# Side-chain replacements in a nanobody against a Spirochaetales stress responsive protein

The target, a stress responsive protein from Spirochaetales: MISHNVFFELKNDSEEAVSKLISECHKYLKPIEGIIYFIAGSMHEEHDRDVNVRDYHVATHVTFRNQEAHDKYQIHPLHNEFAERNKDNWKSVRVFDWLPDYNC

The starting nanobody, numbered sequentially like the target: QVQLQESGGGLVQPGGSLRLSCAASGDISKFLRMGWYRQSPGKQRELVATIQFYGYPYHVYSVKGRFTISRENAKNAWYLQMNSLKPEDTGVYYCHAVLSATAESWGQGTQVTVSS

Predicted complex (target, then binder):
């Protein structure tokens, strides 16, 4: 099982742009086969301790059953469409992949 | 229409190294994704490595730690450094580019042979 987490920092970070990107995640990424769990949302602005990373606007969390599902996701036509439609507003994209501690 | 040309394939002994190059006829800074695939005889073409337009490389598990994908936007090229080669790495290696949601391009392939 693989946890795939992506943090988007936007050039235009208006509420409309944030809401649009979240909507695009649900439209183009969520339907991709092989996803066990999918959630997308905005940074929680009220959490501003020194340890909180705050230089992003939208996050996605995707859990895959296995490596094959992750690999197919990365090359999926819907993933390509998501990137083409949205990449011009991305200032940075950071990816955190990790292995959950148990076999589900 | 973007054309891709591989180079750097050949015959090598197990444990050896090769560096594959893909030269593109277009501006690779505008591509969505670049990658390398390989095909062994009698098998389907399989992914080896990719690099997304934002520069995040990915390698399949069977080559992780041995192969490294990289790119040079200024030269319109990307590379596959292959170290610690094994006989099971033998196959035809194709460079691949996704230019847009509806457009992709493939190279013609370069043979890599790892003889035991």
């Amino acid at each position: 099982m693989i946890s795939h987490n992506v943090f988007f920092e936007l050039k235009n970070d208006s509420e409309e742009a944030v809401s649009k990107l979240i909507s695009e995640c649900h439209k183009y990424l969520k339907p991709i086969e092989g996803i066990i769990y999918f959630i997308a949302g905005s940074m929680h602005e009220e959490h501003d301790r020194d340890v909180n990373v705050r230089d992003y606007h939208v996050a996605t969390h995707v859990t895959f059953r296995n490596q094959e599902a992750h690999d197919k996701y990365q090359i999926h036509p819907l993933h390509n469409e998501f990137a083409e439609r949205n990449k011009d507003n991305w200032k940075s994209v950071r990816v955190f992949d990790w292995l959950p501690d148990y076999n589900c | 229409q973007v054309q891709l040309q591989e180079s750097g394939g050949g015959l090598v002994q197990p444990g050896g190294s090769l560096r594959l190059s893909c030269a593109a006829s277009g501006d690779i800074s505008k591509f969505l994704r670049m990658g390398w695939y390989r095909q062994s005889p009698g098998k389907q073409r399989e992914l080896v490595a990719t690099i997304q337009f934002y520069g995040y490389p990915y390698h399949v598990y069977s080559v992780k730690g041995r192969f490294t994908i990289s790119r040079e936007n200024a030269k319109n090229a990307w590379y596959l450094q292959m170290n610690s080669l094994k006989p099971e790495d033998t196959g035809v290696y194709y460079c691949h580019a996704v230019l847009s949601a509806t457009a992709e391009s493939w190279g013609q392939g370069t043979q890599v042979t790892v003889s035991s």

All structures here are computed, and each effect reflects a score for the predicted interface, not a measurement.

## 1. Mutant M34V/T102R

M34V/T102R is superior to the starting design by the score and becomes the running best. Neither CDR1 residue 34 nor CDR3 residue 102 had a steady contact, and R102 only grazes target E84. Binder Q52 and Y56 gain contacts, but neither replacement can be credited separately.

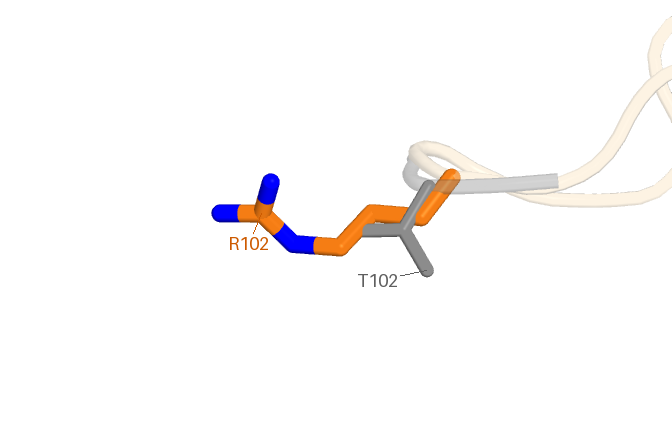
T102R, with no target residue near enough to draw; close-ups show old side chains in gray, new ones in orange and target residues in blue. Dashes in these pictures mark polar contacts in a single prediction; a bond that most other predictions lack is treated as absent in the text.

## 2. Mutant L32Y/A101Q

The score rates L32Y/A101Q far inferior to the running best. CDR1 L32 and CDR3 A101 both lay against the target helix bearing N80 and E84, and the mutant cannot be placed reliably. Either larger side chain may crowd that helix.

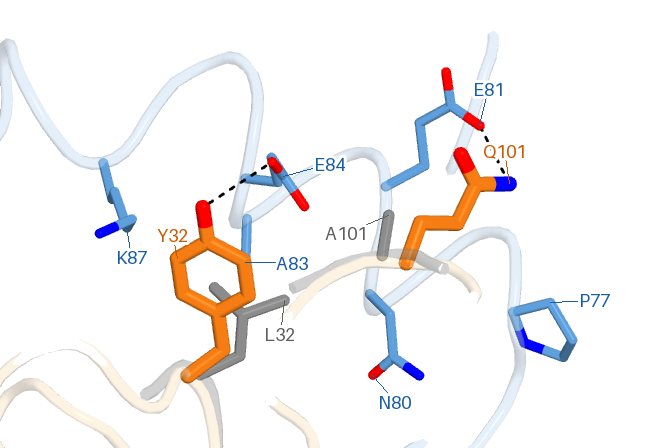
L32Y/A101Q with target N80, E81, A83, E84 and K87.

## 3. Mutant L32F/F53R

L32F/F53R is far inferior by the score, and its binding geometry is uncertain. CDR2 F53 rested on target K87 and W90, where arginine would bring like charges together. The bulkier F32 could equally be responsible.

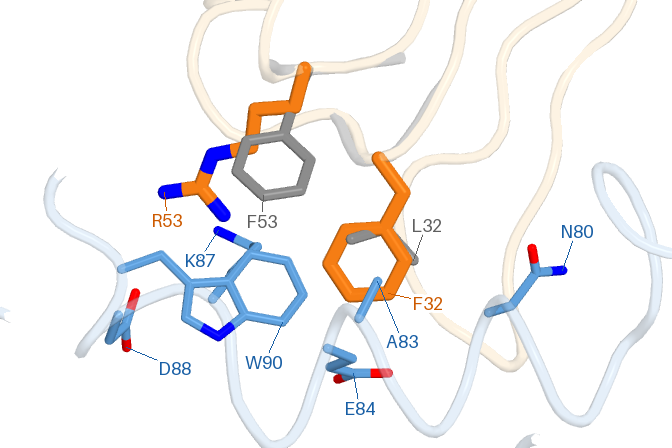
L32F/F53R laid onto the earlier design's pose, with target A83, E84, K87 and W90.

## 4. Mutant Q52W

Q52W scores as superior and becomes the running best. In CDR2, Q52 formed hydrogen bonds to target Q74, including its backbone. Tryptophan keeps a bond to Q74 and adds packing against target H79 and A83. The extra buried surface probably outweighs the backbone bonds to Q74 lost here and at binder R33.

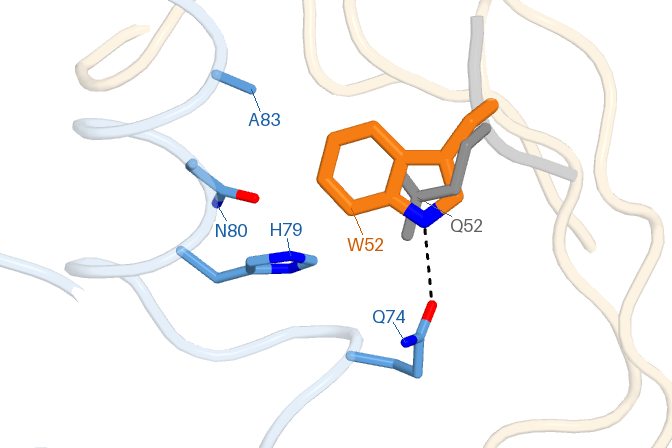
Q52W with target Q74, H79, N80 and A83.

## 5. Mutant R33E

By the score, R33E is far inferior. CDR1 R33 lay against target I75 and donated a hydrogen bond to N80, whereas the mutant has no dependable placement. Glutamate is shorter, cannot donate that bond, and brings negative charge to a face that already has several acidic residues.

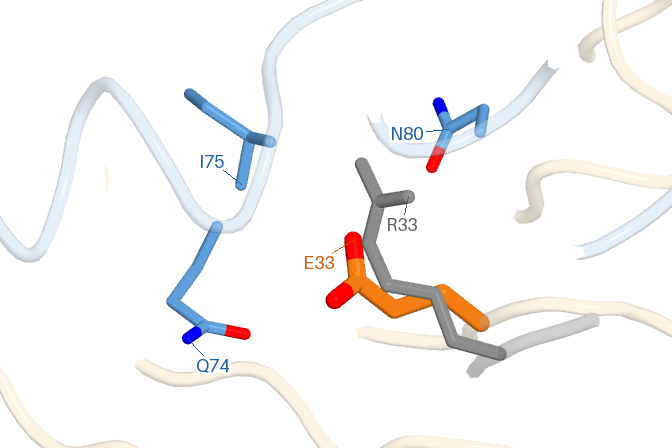
R33E with target Q74, I75 and N80.

## 6. Mutant L32R/Y58R

L32R/Y58R proves far inferior by the score, with no convincing complex predicted. It removes both the leucine's helix packing and the hydrogen bonds from CDR2 Y58 to target Q67 and D71. R32 may also be repelled by target K87, but the effects cannot be separated.

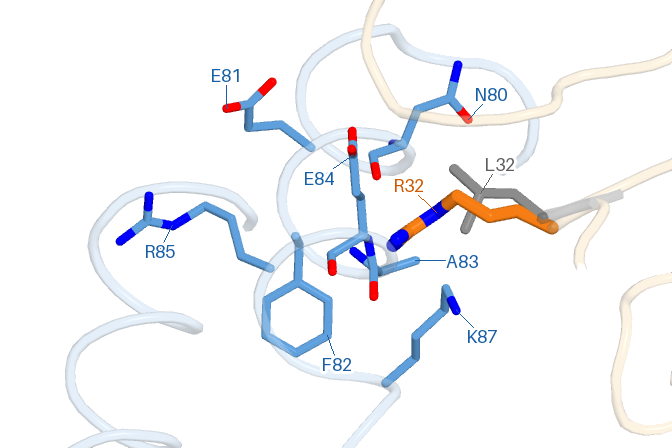
L32R laid onto the earlier design's pose, with target N80, A83, E84 and K87.

## 7. Mutant R102L

R102L is inferior by the score. The arginine only skirted target E81 and E84, and leucine merely brushes E84. Attraction between opposite charges needs no tight contact, which may explain the preference for arginine here.

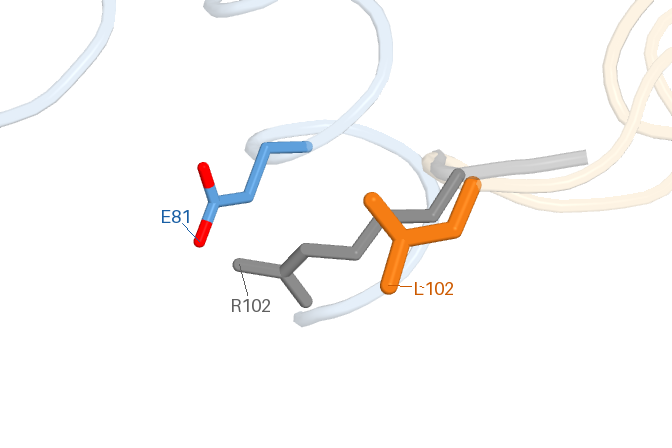
R102L with target E81.

## 8. Mutant K30R

K30R leaves the score essentially unchanged, so K30 stays. Both side chains are positively charged and make only glancing contact with target K87, consistent with a peripheral CDR1 position.

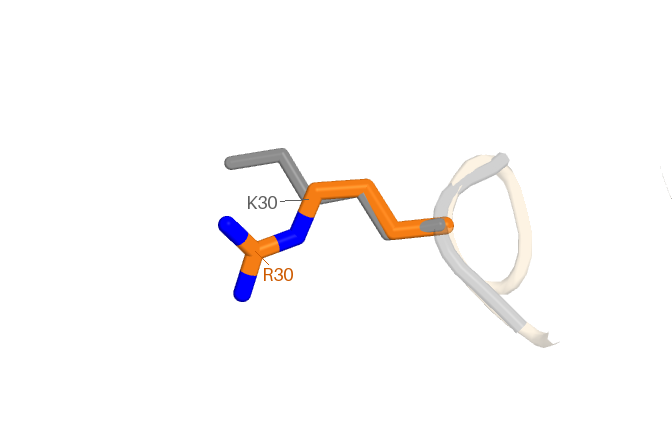
K30R, with no target residue near enough to draw.

## 9. Mutant Y54S

Y54S scores level with the running best and is not kept. Serine gives up this CDR2 tyrosine's packing on target W90 and V93, and binder W52 and Y56 also lose contacts. New ones from binder R33 and Y37 to target I75, and from Y58 to target H70, may compensate.

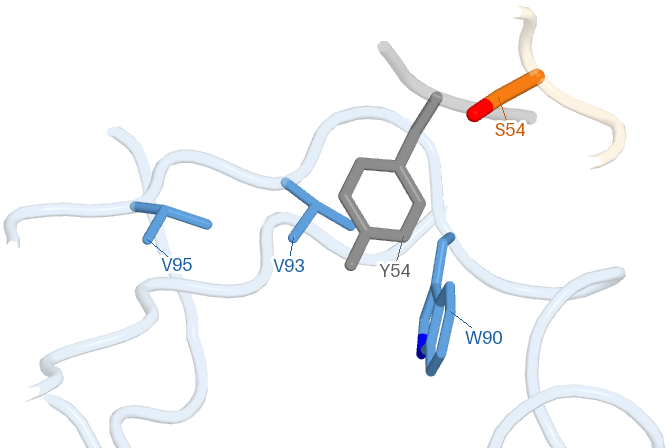
Y54S with target W90, V93 and V95.

## 10. Mutant Y58N

Y58N is far superior by the score and becomes the running best. Tyrosine lay against target H70 and D71 and bonded to Q67 and D71; asparagine hydrogen-bonds to H70 and D71. Binder Y56 gains a bond to target H4 and packing on H70, while R33 regains its bond to the target Q74 backbone. The compact amide apparently lets neighboring residues seat better.

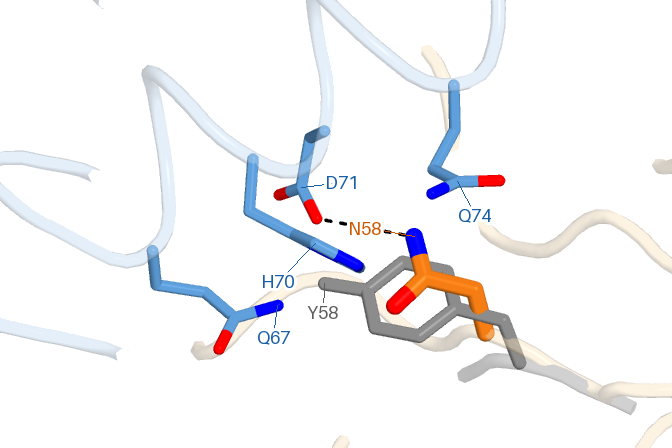
Y58N with target Q67, H70, D71 and Q74.

## 11. Mutant F53M/V98L

The score finds F53M/V98L inferior. Methionine retains contact with target K87 but loses the ring's contact with W90. In CDR3, L98 presses on target N80, which valine hardly reached, while binder L32 loses N80 and A83. Lost aromatic packing or displacement of L32 could each account for the decline.

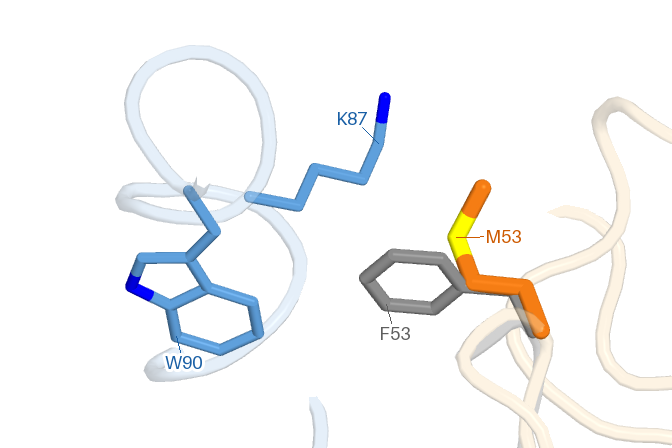
F53M with target K87 and W90.

## 12. Mutant T50S/Y54W

T50S/Y54W comes out far inferior by the score. In CDR2, serine loses threonine's faint contact with target I75. W54 keeps target W90 and V93 and also reaches H79 and A83, but binder Y56 loses its bond to target H4. The pair alone does not show which replacement is responsible.

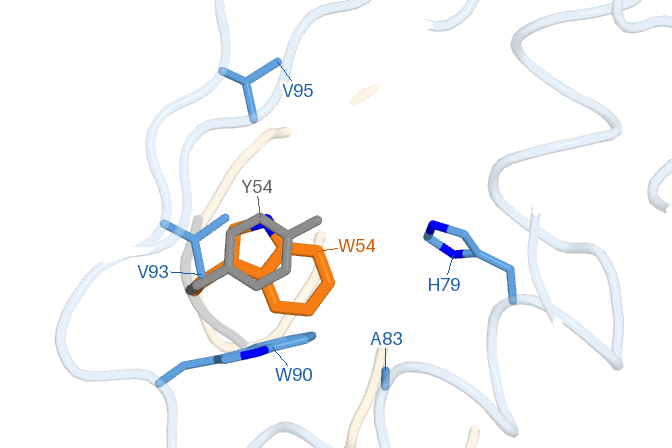
Y54W with target H79, A83, W90, V93 and V95.

## 13. Mutant W52E

With W52E, the design is far inferior by the score. Glutamate still bonds to target Q74 but no longer covers H79 and A83, and binder Y54 and Y56 lose contacts too. As with the original glutamine, a hydrogen bond seems a poor substitute for the large ring.

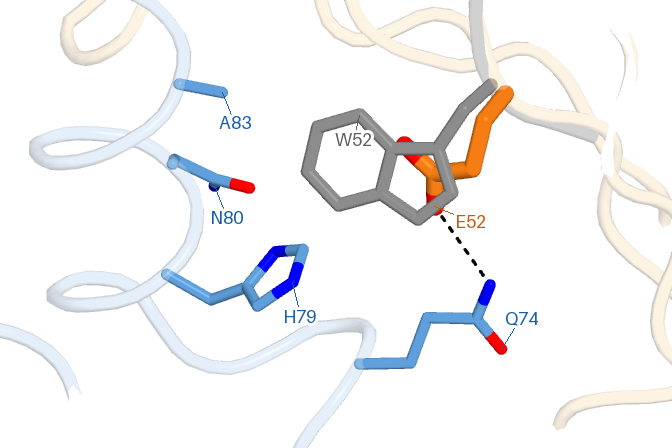
W52E with target Q74, H79, N80 and A83.

## 14. Mutant H59N

H59N scores as inferior. This CDR2 histidine only grazed target Q67 and D71, and asparagine grazes Q67 alone. Binder N58 loses its bond to target H70, suggesting that H59 helps position its neighbor.

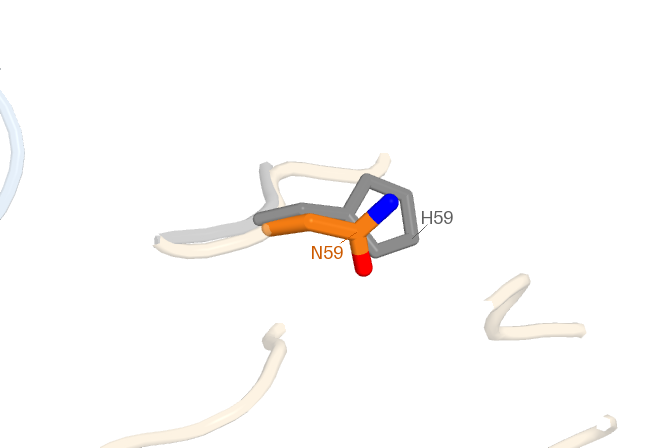
H59N, with no target residue near enough to draw.

## 15. Mutant T50Y

By the score, T50Y is inferior. Threonine scarcely met the target, whereas tyrosine bonds to its D71 and lies against D71 and Q74. Binder Y61 also reaches target Q67, but Y54 loses target W90 and Y56 loses target H4. The added bulk may shift CDR2 away from more valuable contacts.

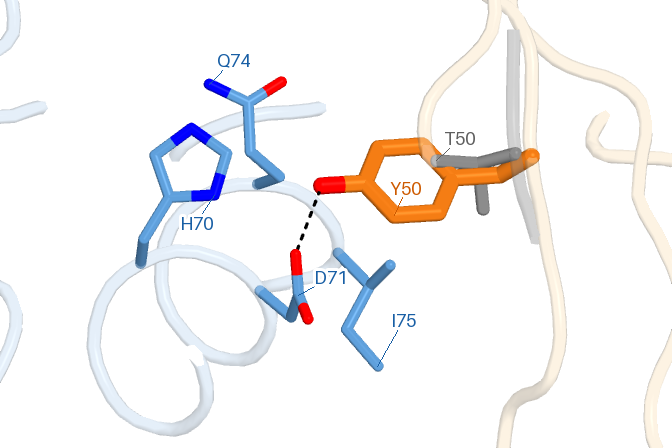
T50Y with target H70, D71, Q74 and I75.

## 16. Mutant Y54W

Y54W alone is inferior by the score, though less so than with T50S, which implies that the serine added harm. Tryptophan adds target A83 to W90 and V93, but binder N58 loses its bond to target H70. Since S54 was tolerated earlier, this position seems more sensitive to excess bulk than to lost packing.

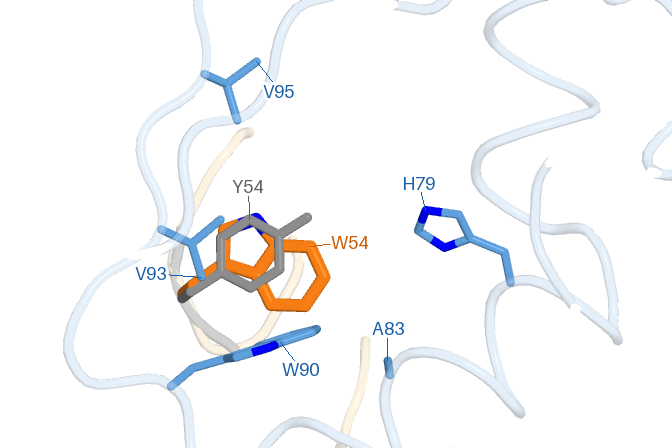
Y54W with target H79, A83, W90, V93 and V95.

## 17. Mutant Y56F

Y56F, which removes only a hydroxyl, is far inferior by the score. This CDR2 tyrosine bonded to target H4, H70 and D97 and also lay against Q74 and V95; phenylalanine just brushes V93. Binder R33 and N58 each lose a hydrogen bond as well. The hydroxyl appears to anchor the ring and its surroundings.

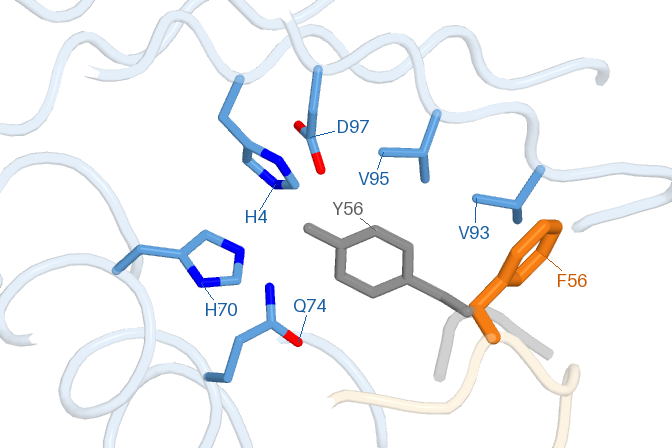
Y56F with target H4, H70, Q74, V93, V95 and D97.

## 18. Mutant L32T

The score judges L32T inferior. Threonine trades packing on target N80, A83, E84 and K87 for a hydrogen bond to K87, which the binder K30 backbone also bonds to. Binder A101 loses target N80 and its bond to E84, and Y54 loses target W90. Leucine's nonpolar surface probably seats the loops better.

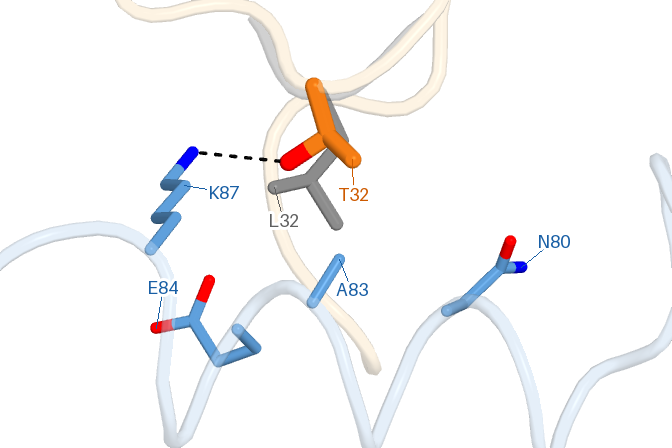
L32T with target N80, A83, E84 and K87.

## The final design and what the target favors

The best design overall is mutant 10, carrying M34V/Q52W/Y58N/T102R. It is far superior to the start by the score, and its interface is predicted with confidence.

Final sequence: QVQLQESGGGLVQPGGSLRLSCAASGDISKFLRVGWYRQSPGKQRELVATIWFYGYPNHVYSVKGRFTISRENAKNAWYLQMNSLKPEDTGVYYCHAVLSARAESWGQGTQVTVSS

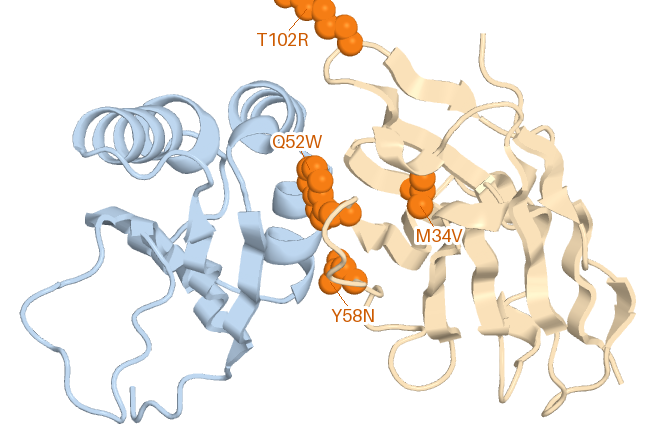
The final complex, with the target pale blue, the binder pale orange and side chains that differ from the start as orange spheres.

The predictions favor an interface centered on CDR2. Binder position 56 needs tyrosine's hydroxyl among target H4, H70 and D97. Position 58 prefers a compact amide bonding to target H70 and D71, apparently supported by binder H59. Position 52 prefers a large aromatic side chain that covers target H79 and A83 while bonding to Q74.

In CDR1, the predictions favor a long, positive hydrogen-bond donor at 33 for target Q74 and N80, and a medium aliphatic residue at 32 against the helix from target N80 to K87. Arginine at 102 suits the nearby acidic target residues. Binder F53, on target K87 and W90, and the small A101, against target N80, E81 and E84, are worth retaining, although each was changed only in pairs.

The replacements to avoid are glutamate at binder positions 33 and 52, phenylalanine at 56, and larger side chains at 50 and 54. On this target, a new contact is predicted to help only if the main hydrogen bonds and packing around it largely survive.